The target is a forkhead-associated domain protein from Aquihabitans daechungensis.

Target sequence: MEVAVAAVIGRSPDCDVSLGDTYLSSRHARVALDEGELTLEDLGSTNGTYVNEQMITGRVHLERGDVVQVGGVLFEVVR

Starting binder: MRRLVFEVEDERGERVRVEAYAEEVSEEELKEAVREALRVYDERHRPEGGEVRRARVLELPGLLLVILRTENQTFTYIIPLP

Modelled complex:
């Protein structure tokens, strides 16, 4: 039985990654690990979600070295 | 969720104090994750970045989030778990 694991990034204290950034929506983006593949999905944010400075639509795969922007916060994928 | 506090050395031999919140990931795995993040930081952001003084690690479903803090900046890294 496969279980996808996921974390929600946002300004709301209910998010798995809760940050106080001005440009974050309450529930901004979702990062998930599914079958060893790291994916990122925008959850209808006001300011968008970007990978390597390109706004994403739908769910995208992340690779080592990708720079993810969620509102005003940057994350880098290490592996 | 367990709270752990430990230290690791960065790429230049400087000590980094780490606060980690983990459930299933061992202390040794947490240390290695911080070292990986520090290696990427050193490669990507030095000489322009400062010394990392503190780090925080959060275990999330399927990944670790490593947050490195310099005097004036924060650098965040996503590390997928196997």

All structures and binding outcomes here are computed predictions, not laboratory measurements.

Is the I78M+P82V mutant at least as good as the starting binder, our first baseline? Yes, it is predicted to match it. On the binder's fifth strand, Met78 keeps isoleucine's contact with target Phe75 and its backbone hydrogen bonds to target Glu76 and Val78. At the binder's tail, Pro82 only grazes target Arg79, while Val82 reaches target Leu33 with no evident benefit. The baseline stays.

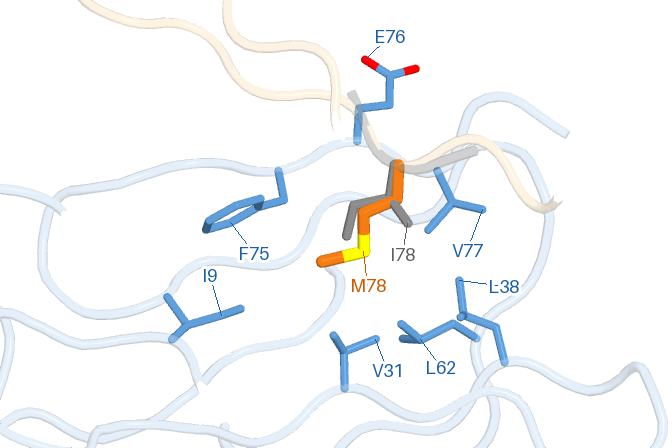
I78M near target Leu38, Phe75 and Val77, with the old side chain in gray, the new one in orange and target residues in blue. These views use one predicted model apiece and draw its polar contacts as dashes; the discussion ignores those that don't recur across predictions.

Up, down or flat: where does binding go after I78E? Far down, in the prediction. The mutant has no reliable modelled placement, so its contacts are unknown. Binder Ile78 lies against target Phe75, and a charged glutamate probably pays heavily for giving up water in such oily surroundings.

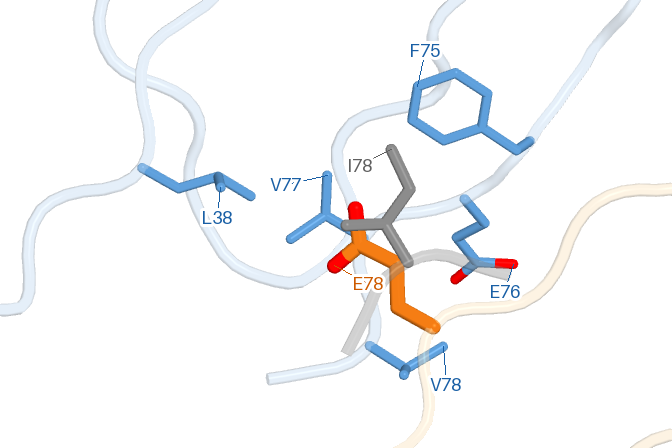
I78E with target Leu38 and Phe75 through Val78.

Does the binder attach better after L60F? No, predicted binding is about as before. Leu60, on the binder's third strand, touches target Ala7 and Val17. Phenylalanine keeps both and adds target Asp16, while binder Ile78 picks up target Leu38. Leucine seems to cover this patch well enough, and it stays.

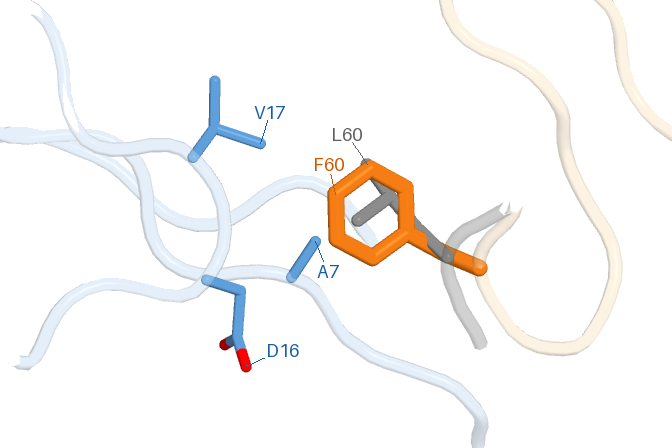
L60F beside target Ala7, Asp16 and Val17.

Does T76V make this a better binder? Yes, the predicted gain is large. Like threonine, Val76 on the binder's fifth strand contacts target Phe75 and bonds to the backbone of target Glu76, but it adds a backbone hydrogen bond to target Leu74. Exchanging a hydroxyl for a methyl keeps the branched shape that strands favor, and probably suits this nonpolar surface better.

Nearby contacts shift too. Binder Phe75 meets target Leu74, binder Ile78 meets target Val77, and binder Leu63 moves from target Val31 to Leu33. Binder Leu65 loses target Phe75, and binder Pro80 loses its hydrogen bond to target Arg79. This mutant becomes the baseline.

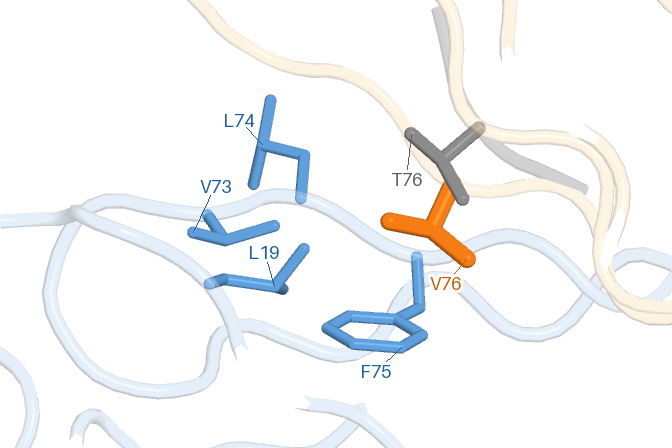
T76V among target Leu19, Val73, Leu74 and Phe75.

Can T74I+P80L meet that new standard? Yes, and it is predicted to surpass it. Where binder Thr74 only brushes target Val73 and Leu74, Ile74 rests against target Leu19 and Val73 and forms a backbone hydrogen bond with Leu74. At the strand's other end, binder Leu80 keeps the contact with target Arg79, bonds to its backbone and reaches target Leu33 and Leu38. Unlike proline, leucine has a backbone NH to offer a neighboring strand.

Binder His45 also gains a contact with target Leu74 and a hydrogen bond to target Glu76, and binder Gln73 bonds to the backbone of target Gly72. Longer strand pairing and more buried nonpolar surface plausibly explain the gain, though neither mutation can be credited alone. Both join the baseline.

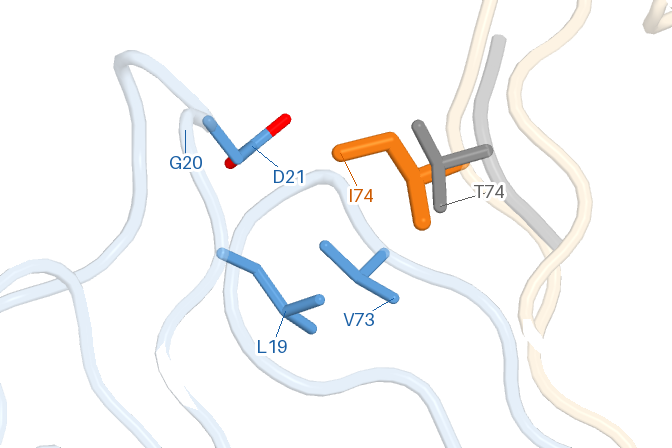
T74I beside target Leu19, Gly20, Asp21 and Val73.

Does binding rise, fall or hold after I79F+L81F? It holds, by the prediction. Binder Phe79 touches target Val78 and Arg79 just as isoleucine does, and binder position 81 makes no lasting contact with either side chain. Binder Leu63 gains target Leu38, but the baseline is unchanged.

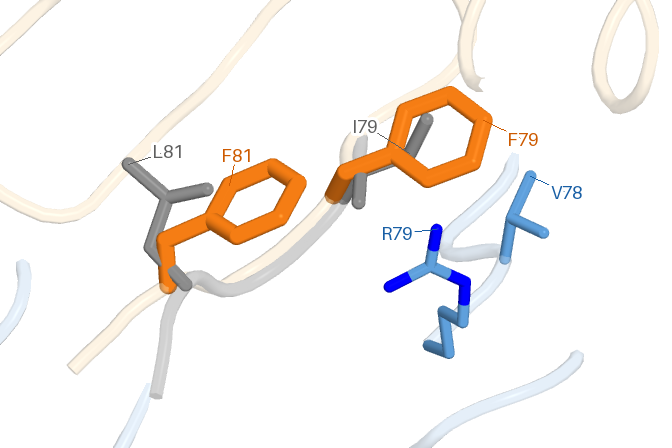
I79F+L81F with target Val78 and Arg79.

Does the binder grip better with E36W+L63F? No, its predicted grip is much weaker. On the binder's first helix, Trp36 keeps glutamate's contact with target Val78 but gives up the salt bridge to target Arg79. Binder Leu63 skims target Leu33 and Leu38, whereas Phe63 leans on target Val31 and Leu33, and binder Leu65 loses target Val17. Either bulky ring, or both, could be responsible.

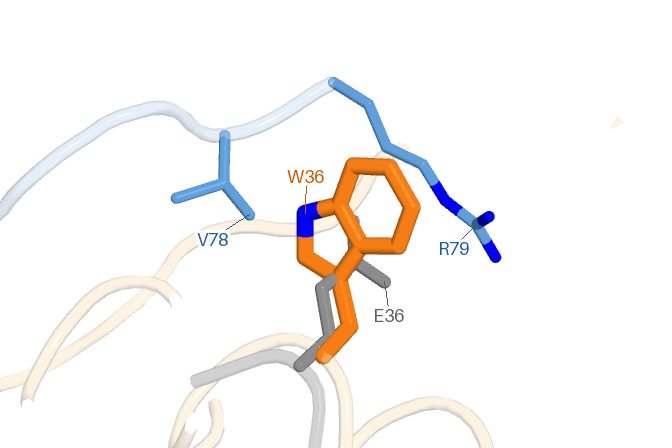
E36W next to target Val78 and Arg79.

Is E36Y+R56S an improvement? No, it is predicted to be little different. Binder Tyr36 trades the salt bridge for a hydrogen bond to the backbone of target Val78, and lies against both Val78 and Arg79. Binder Ser56 loses arginine's bond to the backbone of target Ser18, while binder Leu63 gains target Leu38. The lost interactions may be dispensable or offset by the new ones. Neither mutation is kept.

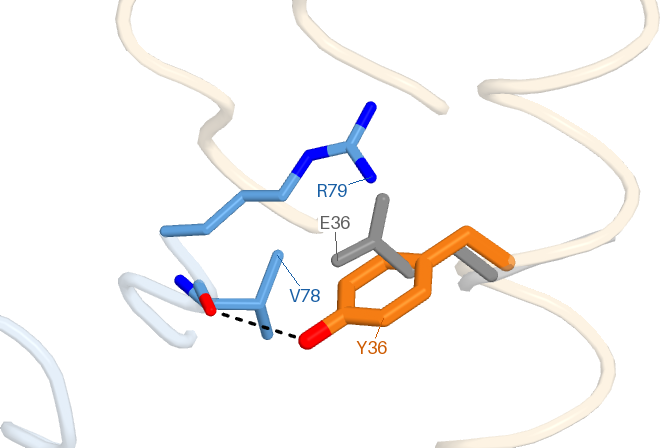
E36Y next to target Val78 and Arg79.

Does I67W+I78Y measure up to the baseline? No, it falls far short in the prediction. Binder Ile67, on the fourth strand, touches target Leu19, and binder Ile78 nestles among target Leu38, Phe75 and Val77. The large rings may overfill these spaces, but the mutant cannot be placed on the target with confidence, so this remains a guess.

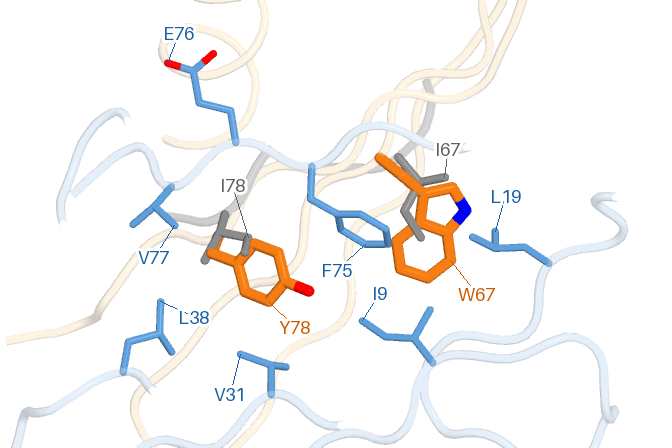
I67W+I78Y with target Leu19, Leu38, Phe75 and Val77.

Which way does binding move after I67L? Sharply down, as modelled. Binder Leu67 hardly reaches target Leu19, which isoleucine contacts well. Binder His45 also loses target Leu74 and Glu76, and binder Leu65 loses target Val17. Leucine and isoleucine differ only in where they branch, so shape appears to matter here beyond simple oiliness.

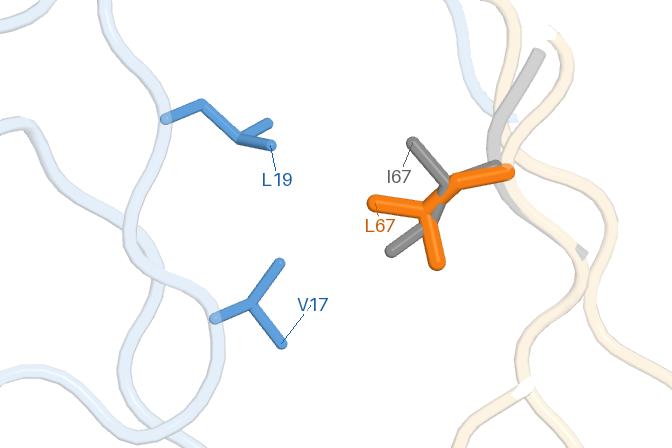
I67L beside target Val17 and Leu19.

Does the binder hold on more tightly after Q73W? No, it is expected to hold far less well. Binder Gln73 donates a hydrogen bond to the backbone of target Gly72, whereas tryptophan merely rests against that residue. Bulk is apparently a poor substitute for a well-placed polar bond at this target loop.

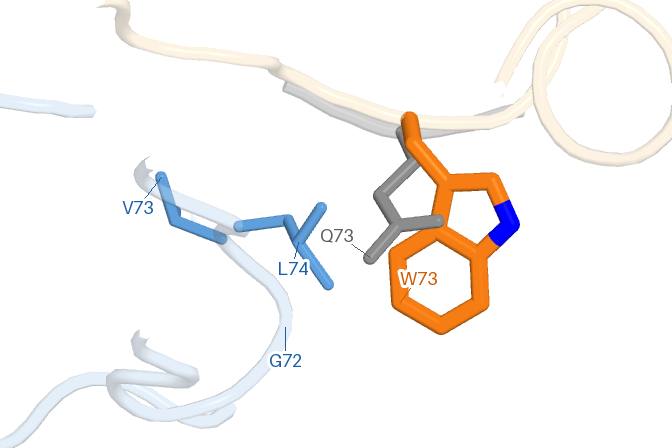
Q73W with target Gly72, Val73 and Leu74.

Does I74A give a better binder? No, a far worse one is predicted. Binder Ala74 still touches target Leu19 but loses target Val73 and the backbone bond to target Leu74. Binder His45 and Leu65 lose the same partners as with I67L, although binder Leu60 gains target Val5. The larger side chain probably helps hold the backbone where it can pair.

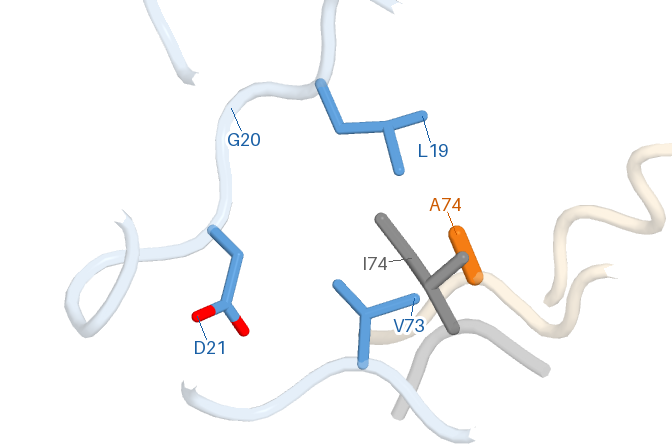
I74A beside target Leu19, Gly20, Asp21 and Val73.

Does I78R clear the bar set by the baseline? No, predicted binding misses it by a wide margin. No dependable bound arrangement emerges, but binder Ile78 normally sits among target Leu38, Phe75 and Val77. Both a negative and a positive charge have now fared badly here, which suggests that this pocket needs a nonpolar occupant.

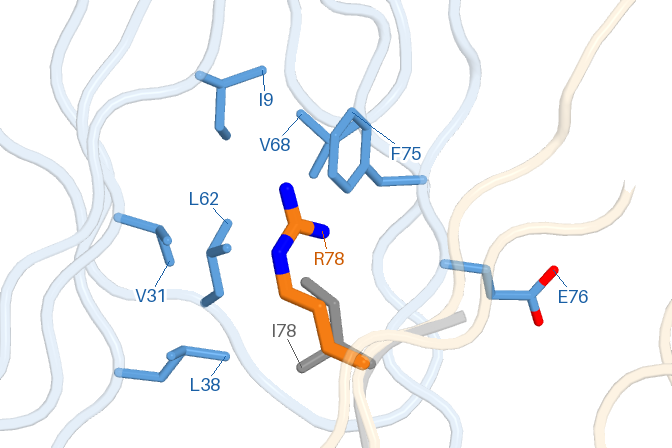
I78R laid onto the earlier design's pose, near target Val31, Leu38 and Phe75.

Is binding stronger, weaker or level after V40T+F75I? Weaker, in the prediction. Binder Val40 contacts target Val78, while the more polar Thr40 only grazes target Glu76. Binder Ile75 keeps phenylalanine's contact with target Leu74. Elsewhere, binder Glu36 adds contact with target Arg79, but binder Gln73 loses its bond to target Gly72. The cost cannot be assigned to either mutation alone.

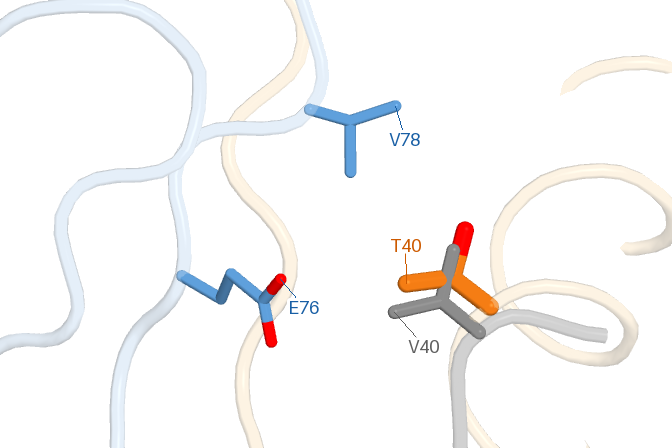
V40T near target Glu76 and Val78.

Does R44Y help the binder attach? No, computed binding is much the same. Arg44, on the binder's first helix, forms a salt bridge with target Glu76, while tyrosine has no stable partner on the target. Binder Glu36 adds contact with target Arg79. The bridge may be worth little, as is common where water competes for the charges. Arg44 stays in the baseline.

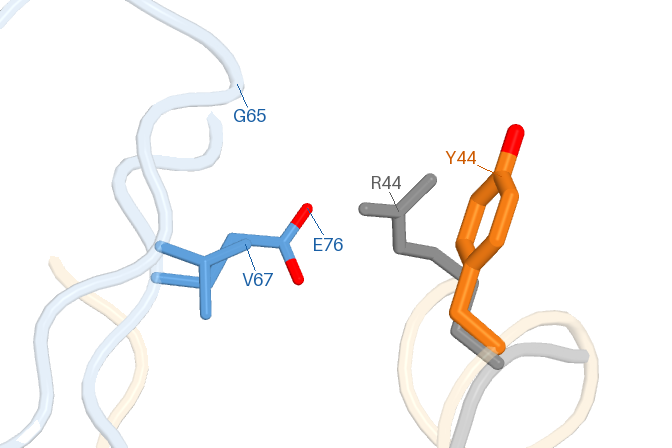
R44Y with target Gly65, Val67 and Glu76.

Is the binder better for having I79D? No, it is predicted to be worse. Binder Asp79 forms a salt bridge with target Arg79 but gives up isoleucine's snug fit against target Val78 and Arg79. Binder Glu36 loses its own bridge to that arginine and binder Val40 loses target Val78, though binder Leu63 gains target Leu38. The new charge pair seems only to replace an existing one, at the expense of nonpolar contact.

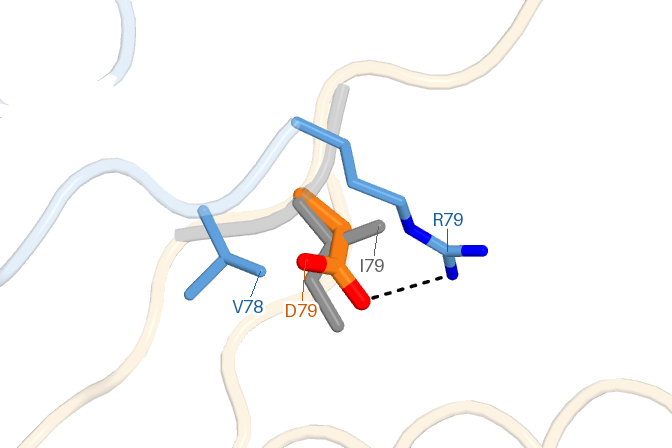
I79D beside target Val78 and Arg79.

Can V40I+V76I keep up with the baseline? No, its predicted binding is far behind. Binder Ile40 still touches target Val78, and binder Ile76 keeps valine's backbone bonds and contact with target Phe75 while adding target Val73. These contacts do not explain the drop. Crowding from the extra carbon at either position is one possibility.

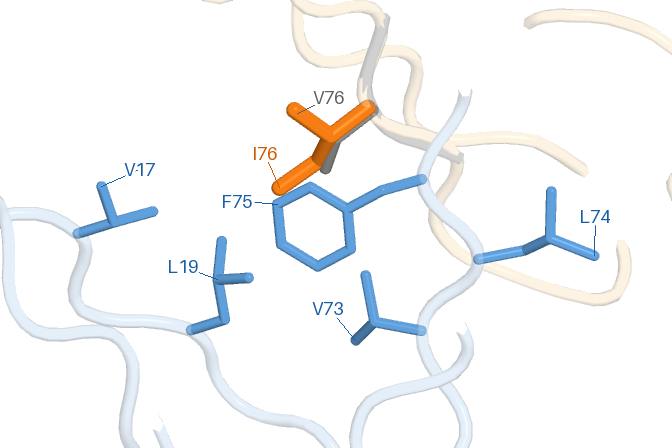
V76I among target Val17, Leu19, Val73 and Phe75.

Up, down or flat after E36S? Predicted binding goes down. Binder Ser36 loses the salt bridge to target Arg79 and scarcely reaches target Val78. Since the mutant carrying Tyr36 holds level without that bridge, serine's problem is probably that it is too short to offer anything in exchange.

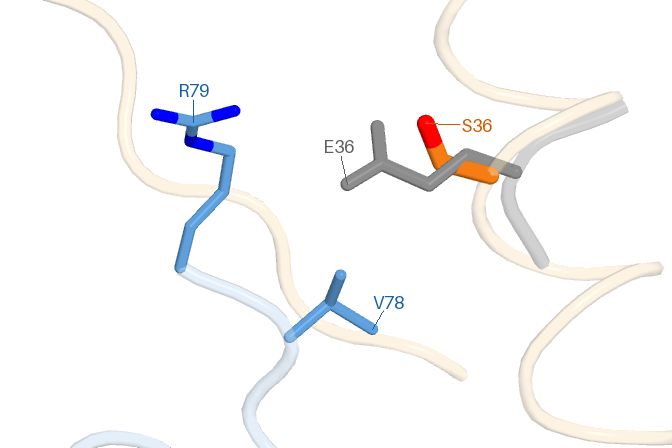
E36S next to target Val78 and Arg79.

The best design overall carries T74I+T76V+P80L. It is predicted to bind far better than the starting binder, and its interface is modelled with confidence.

Final binder: MRRLVFEVEDERGERVRVEAYAEEVSEEELKEAVREALRVYDERHRPEGGEVRRARVLELPGLLLVILRTENQIFVYIILLP

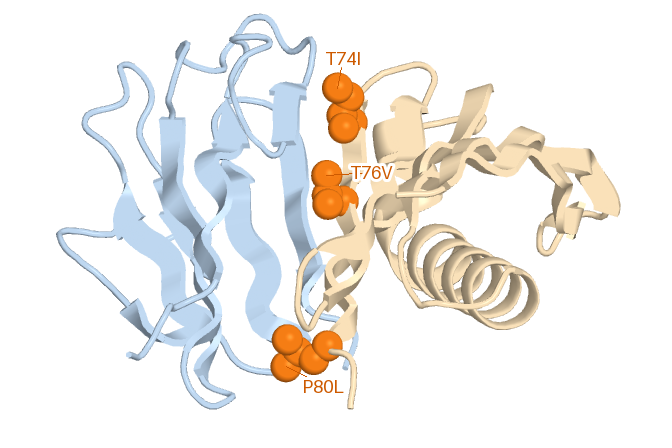
The whole final complex, with the target in pale blue, the binder in pale orange and the side chains changed by T74I+T76V+P80L as orange spheres.

For this target, the predictions favor a binder strand that pairs backbone to backbone with target Leu74 through Arg79 and lays well-fitted nonpolar side chains alongside. On the binder, that means isoleucine at 74, valine at 76, isoleucine or perhaps methionine at 78, and leucine at 80. Support comes from binder Ile67 against target Leu19, binder Gln73 bonding to target Gly72, a nonpolar residue at binder position 79, and a side chain at binder position 36 long enough to engage target Val78 and Arg79.

Binder positions 44 and 60 look more forgiving, as do 56, 81 and 82, which change only in paired mutations. The predictions argue against charge at binder position 78, aspartate at 79, tryptophan at 73, and very small side chains at 36 or 74. They also suggest caution with extra bulk in the nonpolar center of the interface, where even moving a branch, as in I67L, carries a large predicted cost.